# Side-chain swaps in an antibody Fv designed against human DDX59

The target was the probable ATP-dependent RNA helicase DDX59 from Homo sapiens.

Target sequence: NVRQIILWVEDPAKKKKLFEILNDKKLFKPPVLVFVDCKLGADLLSEAVQKITGLKSISIHSEKSQIERKNILKGLLEGDYEVVVSTGVLGRGLDLISVRLVVNFDMPSSMDEYVHQIGRVGRLGQNGTAITFINNNSKRLFWDIAKRVKPTGSILPPQLLNSP

Starting Fv, with heavy (H:) and light (L:) chains each numbered sequentially: VH: QVQLQESGPGLVKPSQTLSLTCTVSGYTFTDYMIHWVRQAPGQGLEWMGIIQPSGGHTSYAQKFKDRLTISKDTSKNQVVLTMTNMDPVDTATYYCARMHWQFSGEYFDYWGHGTLVTVSS VL: DIVMTQTPLSLPVTPGEPASISCRASQSVSRFLAWYQQKPGQAPRLLIYDASNRATGIPPRFSGSGYGTDFTLTINNIESEDAAYYFCQQKSDYPLTFGEGTKVEIK

Predicted complex (target, then binder):
């Protein structure tokens, strides 16, 4: 089972919130996988993580070769990288990856993708946490998110619950 | 004072290799990614590629990938564009531009003045 | 590659009037869109980032809106110094593509 935490975070505040999570000794458990919705954003955010937190971080997305992507994921599992920032398109390459923390920095565009991304956590019975940043840009998914997360007992943001 | 300055040859013959240097000052070199963008006379802007400040990772537009290399020399605050097999269609003003990885969004806040490269016999 | 289509390509305006420029992406670029101004013989200048945020030093008469595929730059209270080319650019996917540009001219 995956502990699913949904946080209301406006786009300008997302970087600060991520850094707070990565500095939180109770939440930060490497290896960490962070999902974003654009390739440039992955490149920029991985630089920011490395510079601000000192953690070993790199980006992964489809503009990198298949060999490069394989080596990055191997490095994540072997401790060469503590944080990998990825676009959501890497699903098959991630099937064998088990991480302690997933952060959906950007909410994916479908619930199928959401389920796949959080599935990187807690595989083989290990404890894991998935944290997802949400705001009005993902309004179409609010009902589906509430339906999935409410039964787990996690507290949902009031902004999501009070949306028409 | 933030400055980016492109330098290199103004004229290149077809099939030759172009080398342009972007020299930067007024900010910490490793805090920004450097992009190269070109603009053919009377035409729009065309993004060519990027180099990251850490590790030197690059990404290139597909049309340039076989002949474009972007590299950096941190000790000289320089980013170098190298493009092989130049063709008259590559005649353009070439700009370097920086992009902030920190807060306040990800955008080109400073551009160089551009350098015109003419490719002809 | 994501194609950015701007309309109109030429926009004559009268000082004091508002003007709007449209930019349409061939696929969703989410919020990752910027607007630039370019005057003859100069490099582009950033006006708007992330669809709607004004860059430092940009007057409030410039505003941006949109999300996904349809974006608009609005210039309220056109001034003579606003005569320039205006470009949108997406930053969602490599290569970072630009619109064709809109020439804004004072009548």
């Amino acid at each position: 089972n995956v502990r699913q935490i949904i946080l209301w975070v406006e786009d300008p505040a997302k970087k600060k919130k991520l850094f707070e999570i990565l500095n939180d000794k109770k939440l930060f458990k490497p290896p960490v996988l962070v999902f974003v919705d654009c390739k440039l954003g992955a490149d920029l955010l991985s630089e920011a993580v490395q510079k601000i937190t000192g953690l070993k971080s790199i980006s992964i997305h489809s503009e990198k070769s298949q060999i490069e992507r394989k080596n990055i994921l191997k490095g994540l599992l072997e401790g060469d990288y503590e944080v990998v920032v990825s676009t959501g398109v890497l699903g098959r390459g991630l099937d064998l990856i088990s991480v302690r923390l997933v952060v959906n920095f950007d909410m994916p565009s479908s619930m199928d993708e959401y389920v796949h991304q959080i599935g990187r956590v807690g595989r083989l019975g290990q404890n894991g946490t998935a944290i997802t940043f949400i705001n009005n840009n993902s309004k179409r998914l609010f009902w589906d998110i509430a339906k999935r997360v409410k039964p787990t007992g996690s507290i949902l943001p009031p902004q999501l619950l009070n949306s028409p | 004072q933030v400055q980016l300055q492109e330098s290199g040859p103004g004229l290149v013959k077809p099939s030759q290799t172009l080398s342009l240097t972007c020299t930067v000052s007024g900010y910490t070199f490793t805090d920004y990614m450097i992009h190269w963008v070109r603009q053919a006379p009377g035409q729009g802007l065309e993004w060519m590629g990027i180099i990251q400040p850490s590790g030197g990772h690059t990404s290139y537009a597909q049309k340039f990938k076989d002949r474009l290399t972007i590299s950096k020399d941190t000790s000289k605050n320089q980013v170098v564009l190298t493009m092989t097999n130049m063709d008259p269609v590559d005649t353009a003003t070439y700009y370097c531009a920086r992009m902030h990885w920190q807060f306040s969004g990800e955008y080109f806040d400073y551009w160089g003045h551009g350098t015109l490269v003419t490719v002809s016999s | 590659d994501i194609v950015m289509t701007q309309t109109p390509l030429s926009l004559p305006v009268t000082p004091g009037e508002p003007a709007s420029i449209s930019c349409r992406a061939s696929q969703s670029v989410s919020r990752f869109l910027a607007w630039y101004q370019q005057k003859p013989g100069q490099a582009p200048r950033l006006l708007i980032y992330d669809a709607s945020n004004r860059a430092t030093g940009i007057p409030p008469r410039f505003s941006g809106s949109g999300y996904g595929t349809d974006f608009t730059l609005t210039i309220n209270n056109i001034e003579s110094e606003d005569a320039a080319y205006y470009f949108c650019q997406q930053k969602s996917d490599y290569p970072l593509t630009f619109g064709e540009g809109t020439k804004v001219e004072i009548k």

All structures and outcomes reported here were predicted by a structural model and, although plausible, have not been verified by measurement.

## H:glutamine 52 to valine

H:Gln52, in CDR-H2, rested against target Asp43 and was swapped for valine. As a variant of the running best, then the starting design, this mutant was predicted to be a far weaker binder. It could not be placed reliably on the target and was dropped. A branched, nonpolar side chain probably suited this acidic surface less well than an amide able to form hydrogen bonds.

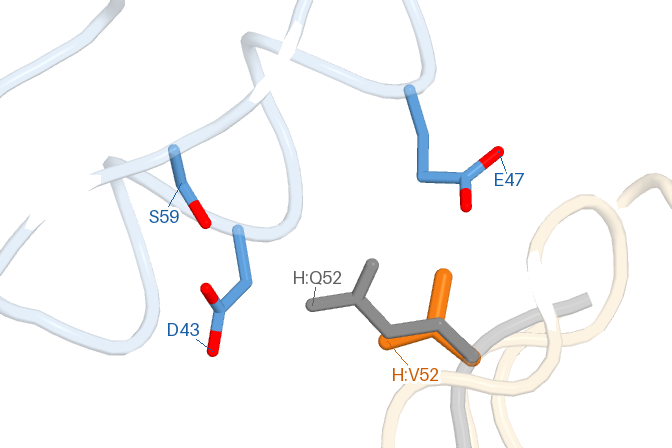
H:glutamine 52 to valine, with the old side chain in gray, the new one in orange, and target Asp43, Glu47 and Ser59 in blue. Each close-up shows one of several predicted models, with close polar atoms joined by dashes; the description keeps to bonds found in a majority of the models.

## H:proline 53 to lysine and L:tyrosine 94 to glutamate

H:Pro53 contacted target Glu47, while L:Tyr94, in CDR-L3, lay against target Lys39, Leu40 and Glu63 and hydrogen-bonded to Asp43. Versus the running best, the mutant with lysine and glutamate at these respective positions was predicted to be much the weaker binder. No dependable pose emerged, and neither swap was kept. Glutamate may have replaced useful ring packing with repulsion from target Asp43 and Glu63, but its effect could not be separated from the loss of proline.

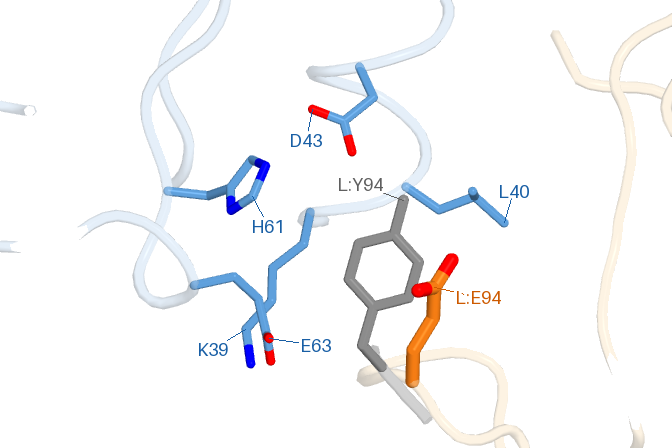
L:tyrosine 94 to glutamate, with target Lys39, Leu40, Asp43, His61 and Glu63.

## H:glutamine 52 to asparagine and L:lysine 91 to arginine

H:Gln52, against target Asp43, was shortened to asparagine, and L:Lys91, which met target Leu40 from CDR-L3, became arginine. With both swaps in place, binding was expected to increase relative to the running best, and both were carried forward. H:Asn52 hydrogen-bonded to target Glu47, whereas L:Arg91 only grazed target Cys38 and Leu40. The shorter amide's new bond offered a plausible explanation, although neither swap was tested alone.

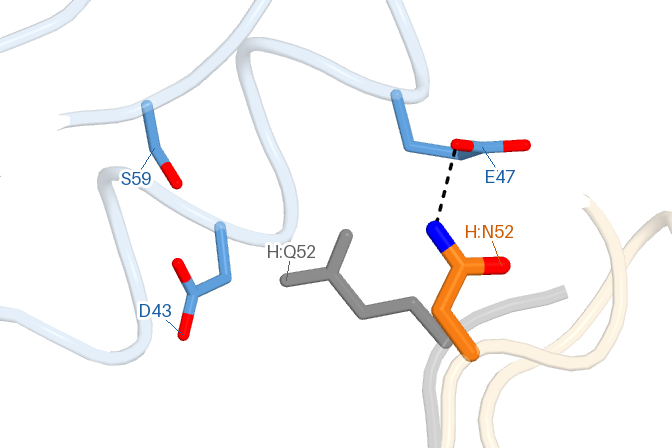
H:glutamine 52 to asparagine, with target Asp43, Glu47 and Ser59.

## L:arginine 91 to lysine and L:aspartate 93 to valine

L:Arg91, in slight contact with target Cys38 and Leu40, was returned to lysine. Valine replaced L:Asp93, which lay against target Lys39 and formed a salt bridge with it. The pair amounted to a large downgrade in predicted binding and was discarded. The pose was too uncertain for contacts to be assigned. Valine could not pair with the charge of target Lys39, a likely cost, but the reversion may also have contributed.

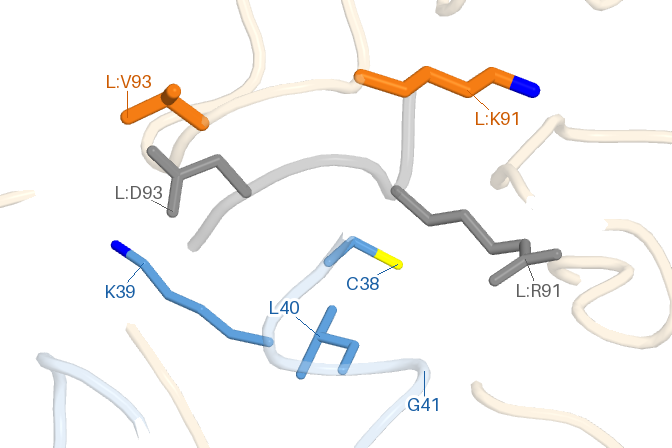
L:aspartate 93 to valine and L:arginine 91 to lysine, with target Cys38, Lys39, Leu40 and Gly41.

## H:tryptophan 101 to glutamine

H:Trp101, in CDR-H3, covered target Leu44 and Ala48 and made a backbone hydrogen bond to Lys15. The glutamine mutant was flagged in the predictions as probably far looser than the running best, so tryptophan stayed. The model found no convincing binding position. A smaller, polar side chain was presumably a poor substitute for the indole ring on this nonpolar helix face.

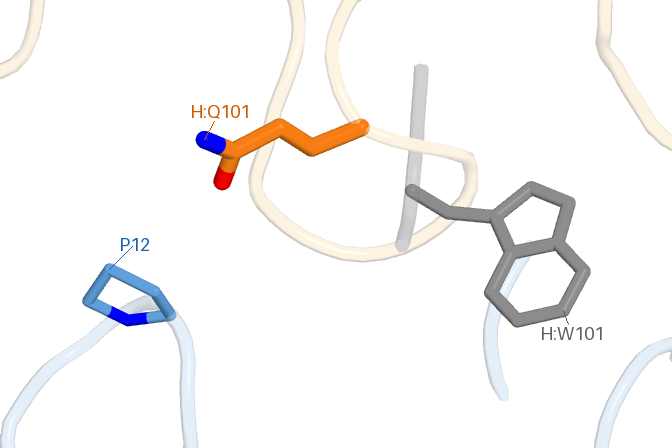
H:tryptophan 101 to glutamine, with the old binder superposed on the new pose and target Pro12 shown.

## L:arginine 31 to lysine and L:arginine 91 to lysine

L:Arg31, in CDR-L1, leaned on target Asp11 and formed salt bridges with Asp11 and Asp106, close to the like charge of Lys14. It was swapped for lysine, as was L:Arg91, which brushed target Cys38 and Leu40. Computed against the running best, the outcome was strongly negative for binding, and both arginines were retained. No trustworthy pose was obtained. Lysine preserved the charge but may have bridged the target aspartates less well than the broad guanidinium group. However, both mutants that restored L:Lys91 fared badly, so that shared swap could also have been responsible.

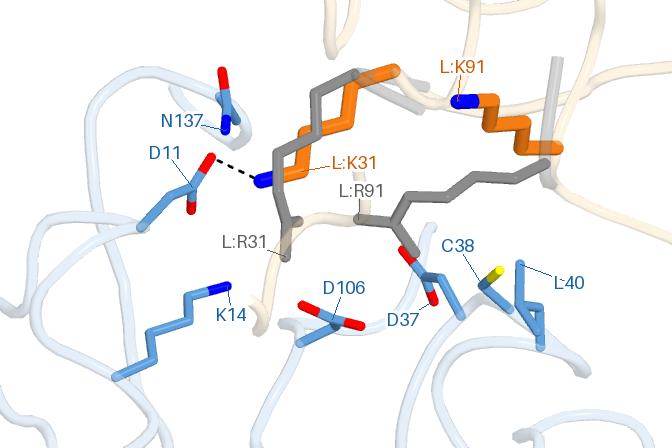
L:arginine 31 to lysine and L:arginine 91 to lysine, with target residues including Asp11, Lys14, Cys38, Leu40 and Asp106.

## H:methionine 99 to leucine

H:Met99, in CDR-H3, sat against target Leu40 and Leu44. As a variant of the running best, the leucine mutant was predicted to be a far stronger binder, and it became the new running best. H:Leu99 kept the same partners, while H:Met33 gained contact with target Leu40 and L:Ser30 with target Asp37. Being less flexible than methionine, leucine may have fitted this hydrophobic patch at a lower entropic cost and let neighboring loops settle closer.

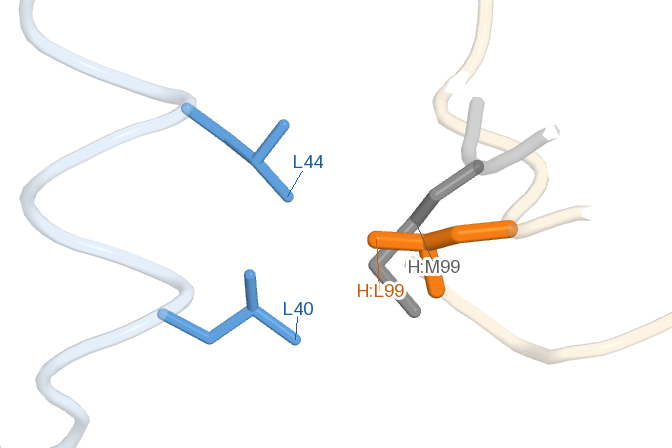
H:methionine 99 to leucine, with target Leu40 and Leu44.

## H:isoleucine 50 to phenylalanine

H:Ile50, in CDR-H2, made only glancing contact with target Leu40. Versus the running best, the phenylalanine mutant was modelled as much the weaker binder and was set aside. H:Phe50 scarcely reached target Asp43. H:Trp101 and H:Phe103 gained contacts, but H:Leu99 left target Leu40, and the hydrogen bonds from H:Ser54 to target Glu47 and from the H:Gln102 backbone to target Lys15 disappeared. The bulkier ring probably displaced its neighbors while adding little packing of its own.

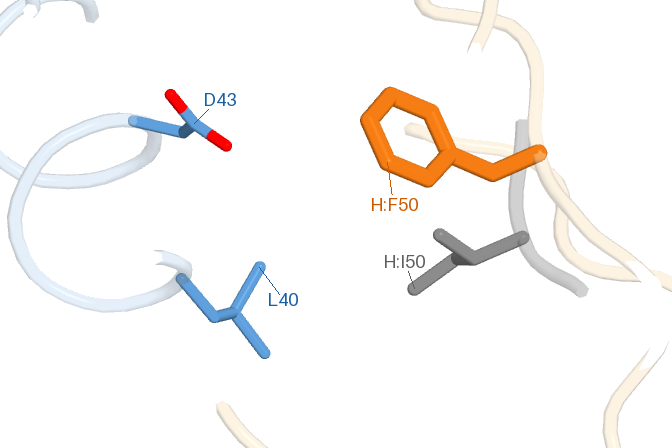
H:isoleucine 50 to phenylalanine, with target Leu40 and Asp43.

## L:aspartate 93 to glutamine

L:Asp93, the salt-bridge partner of target Lys39, was swapped for neutral glutamine. With this swap, binding was expected to decrease sharply relative to the running best, so aspartate was kept. L:Gln93 still touched target Lys39 but formed no salt bridge. H:Trp101 exchanged target Ala48 for Cys38 and Leu40, and H:Leu99 lost target Leu40. These shifts suggested that the charge pair helped to align the wider interface.

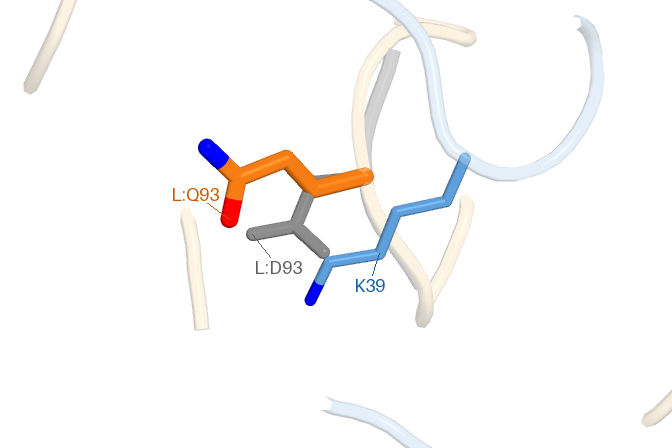
L:aspartate 93 to glutamine, with target Lys39.

## H:tryptophan 101 to alanine

H:Trp101, now lying across target Lys15, Leu44 and Ala48, was swapped for alanine. This represented a large downgrade in predicted binding and was not adopted. H:Ala101 hardly reached target Leu44 and Ala48. H:Phe103 picked up target Ala48, among other new contacts, but H:Met33 lost target Leu40 and Leu44. A methyl group apparently could not fill the space vacated by the indole.

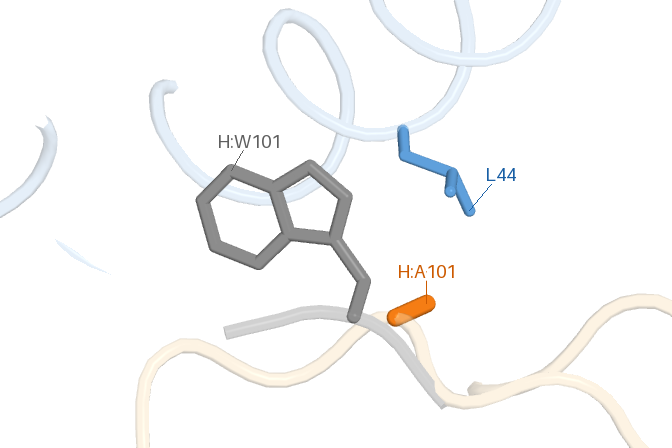
H:tryptophan 101 to alanine, with the old binder superposed on the new pose and target Leu44 shown.

## H:methionine 33 to tryptophan

H:Met33, in CDR-H1, contacted target Leu40 and Leu44. The tryptophan mutant was flagged in the predictions as probably tighter than the running best, and the swap was carried forward. H:Trp33 retained both leucines, extended onto target Asp43 and hydrogen-bonded to target Glu47, which lost its bond to H:Ser54. The indole likely suited this boundary between nonpolar and acidic surface because it combined a broad ring with a hydrogen-bond donor.

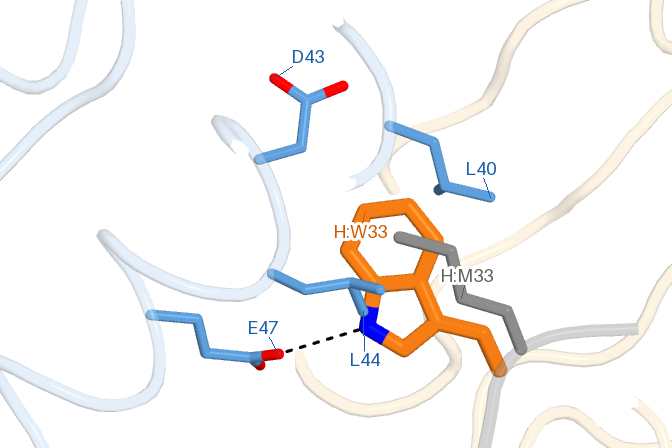
H:methionine 33 to tryptophan, with target Leu40, Asp43, Leu44 and Glu47.

## H:serine 54 to glutamate

H:Ser54, in CDR-H2, by now only skimmed target Glu47 and Lys51 and was swapped for glutamate. Computed against the running best, the outcome was about flat for binding, and serine remained. H:Glu54 formed a salt bridge with target Lys51 but also approached the negative charge of target Glu47. Attraction and repulsion may have roughly cancelled.

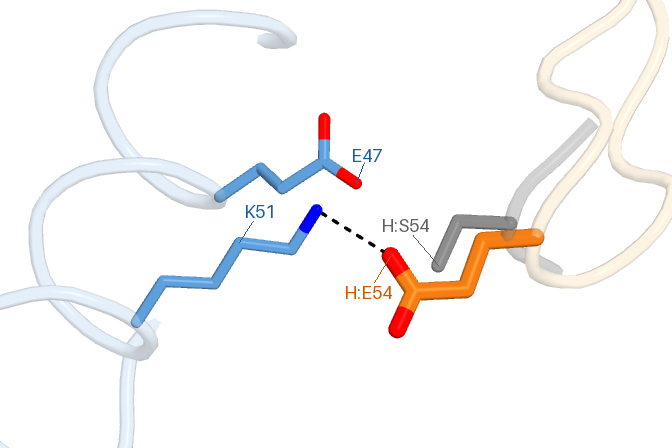
H:serine 54 to glutamate, with target Glu47 and Lys51.

## H:tryptophan 101 to tyrosine and L:serine 30 to tyrosine

H:Trp101 spanned target Lys15, Leu44, Ala48 and Ile52, while L:Ser30, in CDR-L1, lightly touched target Asp37. As a variant of the running best, the double tyrosine mutant was predicted to be a far weaker binder, and neither swap was kept. H:Tyr101 lost target Ile52 but retained the other partners and hydrogen-bonded to the backbone of target Leu44. L:Tyr30 settled against target Asp37, and H:Thr30 and H:Asp31 gained polar contacts with target Lys51. These contacts did not readily explain so large a drop. The smaller ring at H:101 may have mattered, but neither swap was isolated.

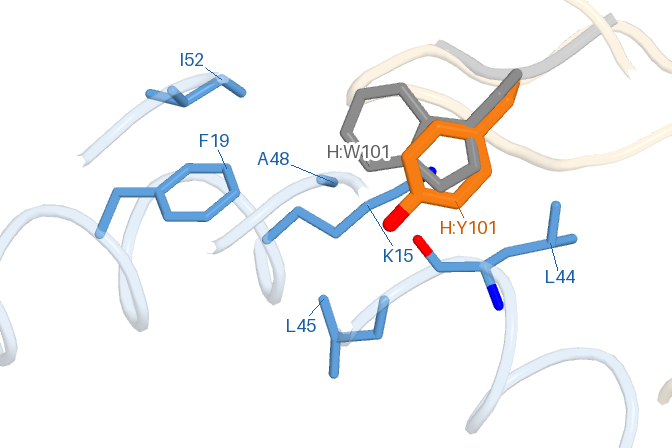
H:tryptophan 101 to tyrosine, with target Lys15, Phe19, Leu44, Leu45, Ala48 and Ile52.

## H:serine 104 to glutamine

H:Ser104, in CDR-H3, was in marginal contact with target Pro12. Its swap to glutamine amounted to a roughly neutral change in predicted binding, leaving the running best unchanged. H:Gln104 lay more fully against target Pro12, and L:Tyr94 gained contact with target His61. The added packing was perhaps too peripheral to repay the cost of ordering a longer side chain.

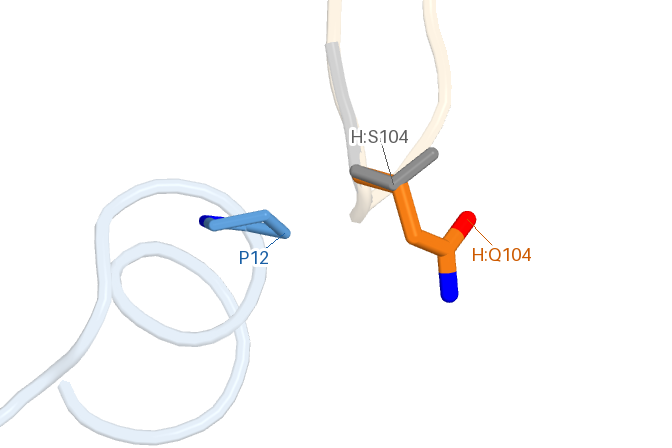
H:serine 104 to glutamine, with target Pro12.

## The overall best design

The best design combined H:methionine 33 to tryptophan, H:glutamine 52 to asparagine, H:methionine 99 to leucine and L:lysine 91 to arginine. It was predicted to bind far better than the starting design, and its interface was modelled with confidence.

Final Fv: VH: QVQLQESGPGLVKPSQTLSLTCTVSGYTFTDYWIHWVRQAPGQGLEWMGIINPSGGHTSYAQKFKDRLTISKDTSKNQVVLTMTNMDPVDTATYYCARLHWQFSGEYFDYWGHGTLVTVSS VL: DIVMTQTPLSLPVTPGEPASISCRASQSVSRFLAWYQQKPGQAPRLLIYDASNRATGIPPRFSGSGYGTDFTLTINNIESEDAAYYFCQQRSDYPLTFGEGTKVEIK

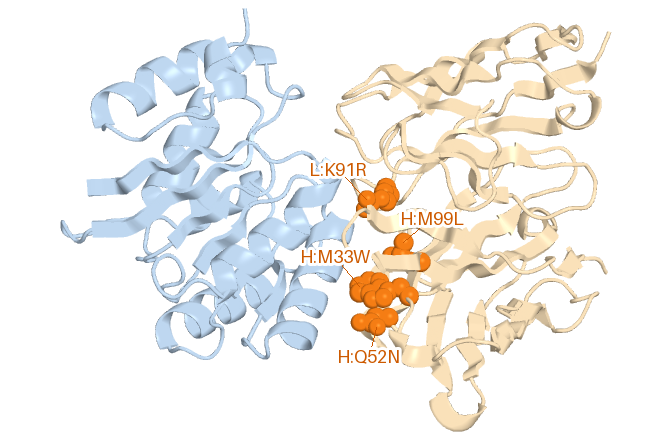
The final complex, with the target in pale blue, the binder in pale orange and the side chains that differ from the start as orange spheres.

## What the predictions favored against DDX59

The predictions favored hydrophobic coverage of the target helix bearing Leu40, Leu44, Ala48 and Ile52. Leucine was preferred to methionine at H:99, and tryptophan did best at H:33 and H:101. Hydrogen-bond donors served the acidic edge of that helix, where H:Trp33 and H:Asn52 met target Glu47, although the asparagine was introduced only together with L:Arg91.

Around this core, the best design matched charges: L:Asp93 with target Lys39, H:Glu106 with target Lys15, and L:Arg31 with target Asp11 and Asp106. Of these, only the acid at L:93 was supported by a single swap. L:Tyr94 added ring packing and a hydrogen bond to target Asp43.

The predictions argued against smaller side chains at H:101, neutral ones at L:93, valine at H:52 and phenylalanine at H:50. Lysine at H:53, L:31 or L:91, glutamate at L:94 and tyrosine at L:30 were implicated only through double mutants. Extra contacts from H:Glu54 or H:Gln104 brought no clear predicted gain.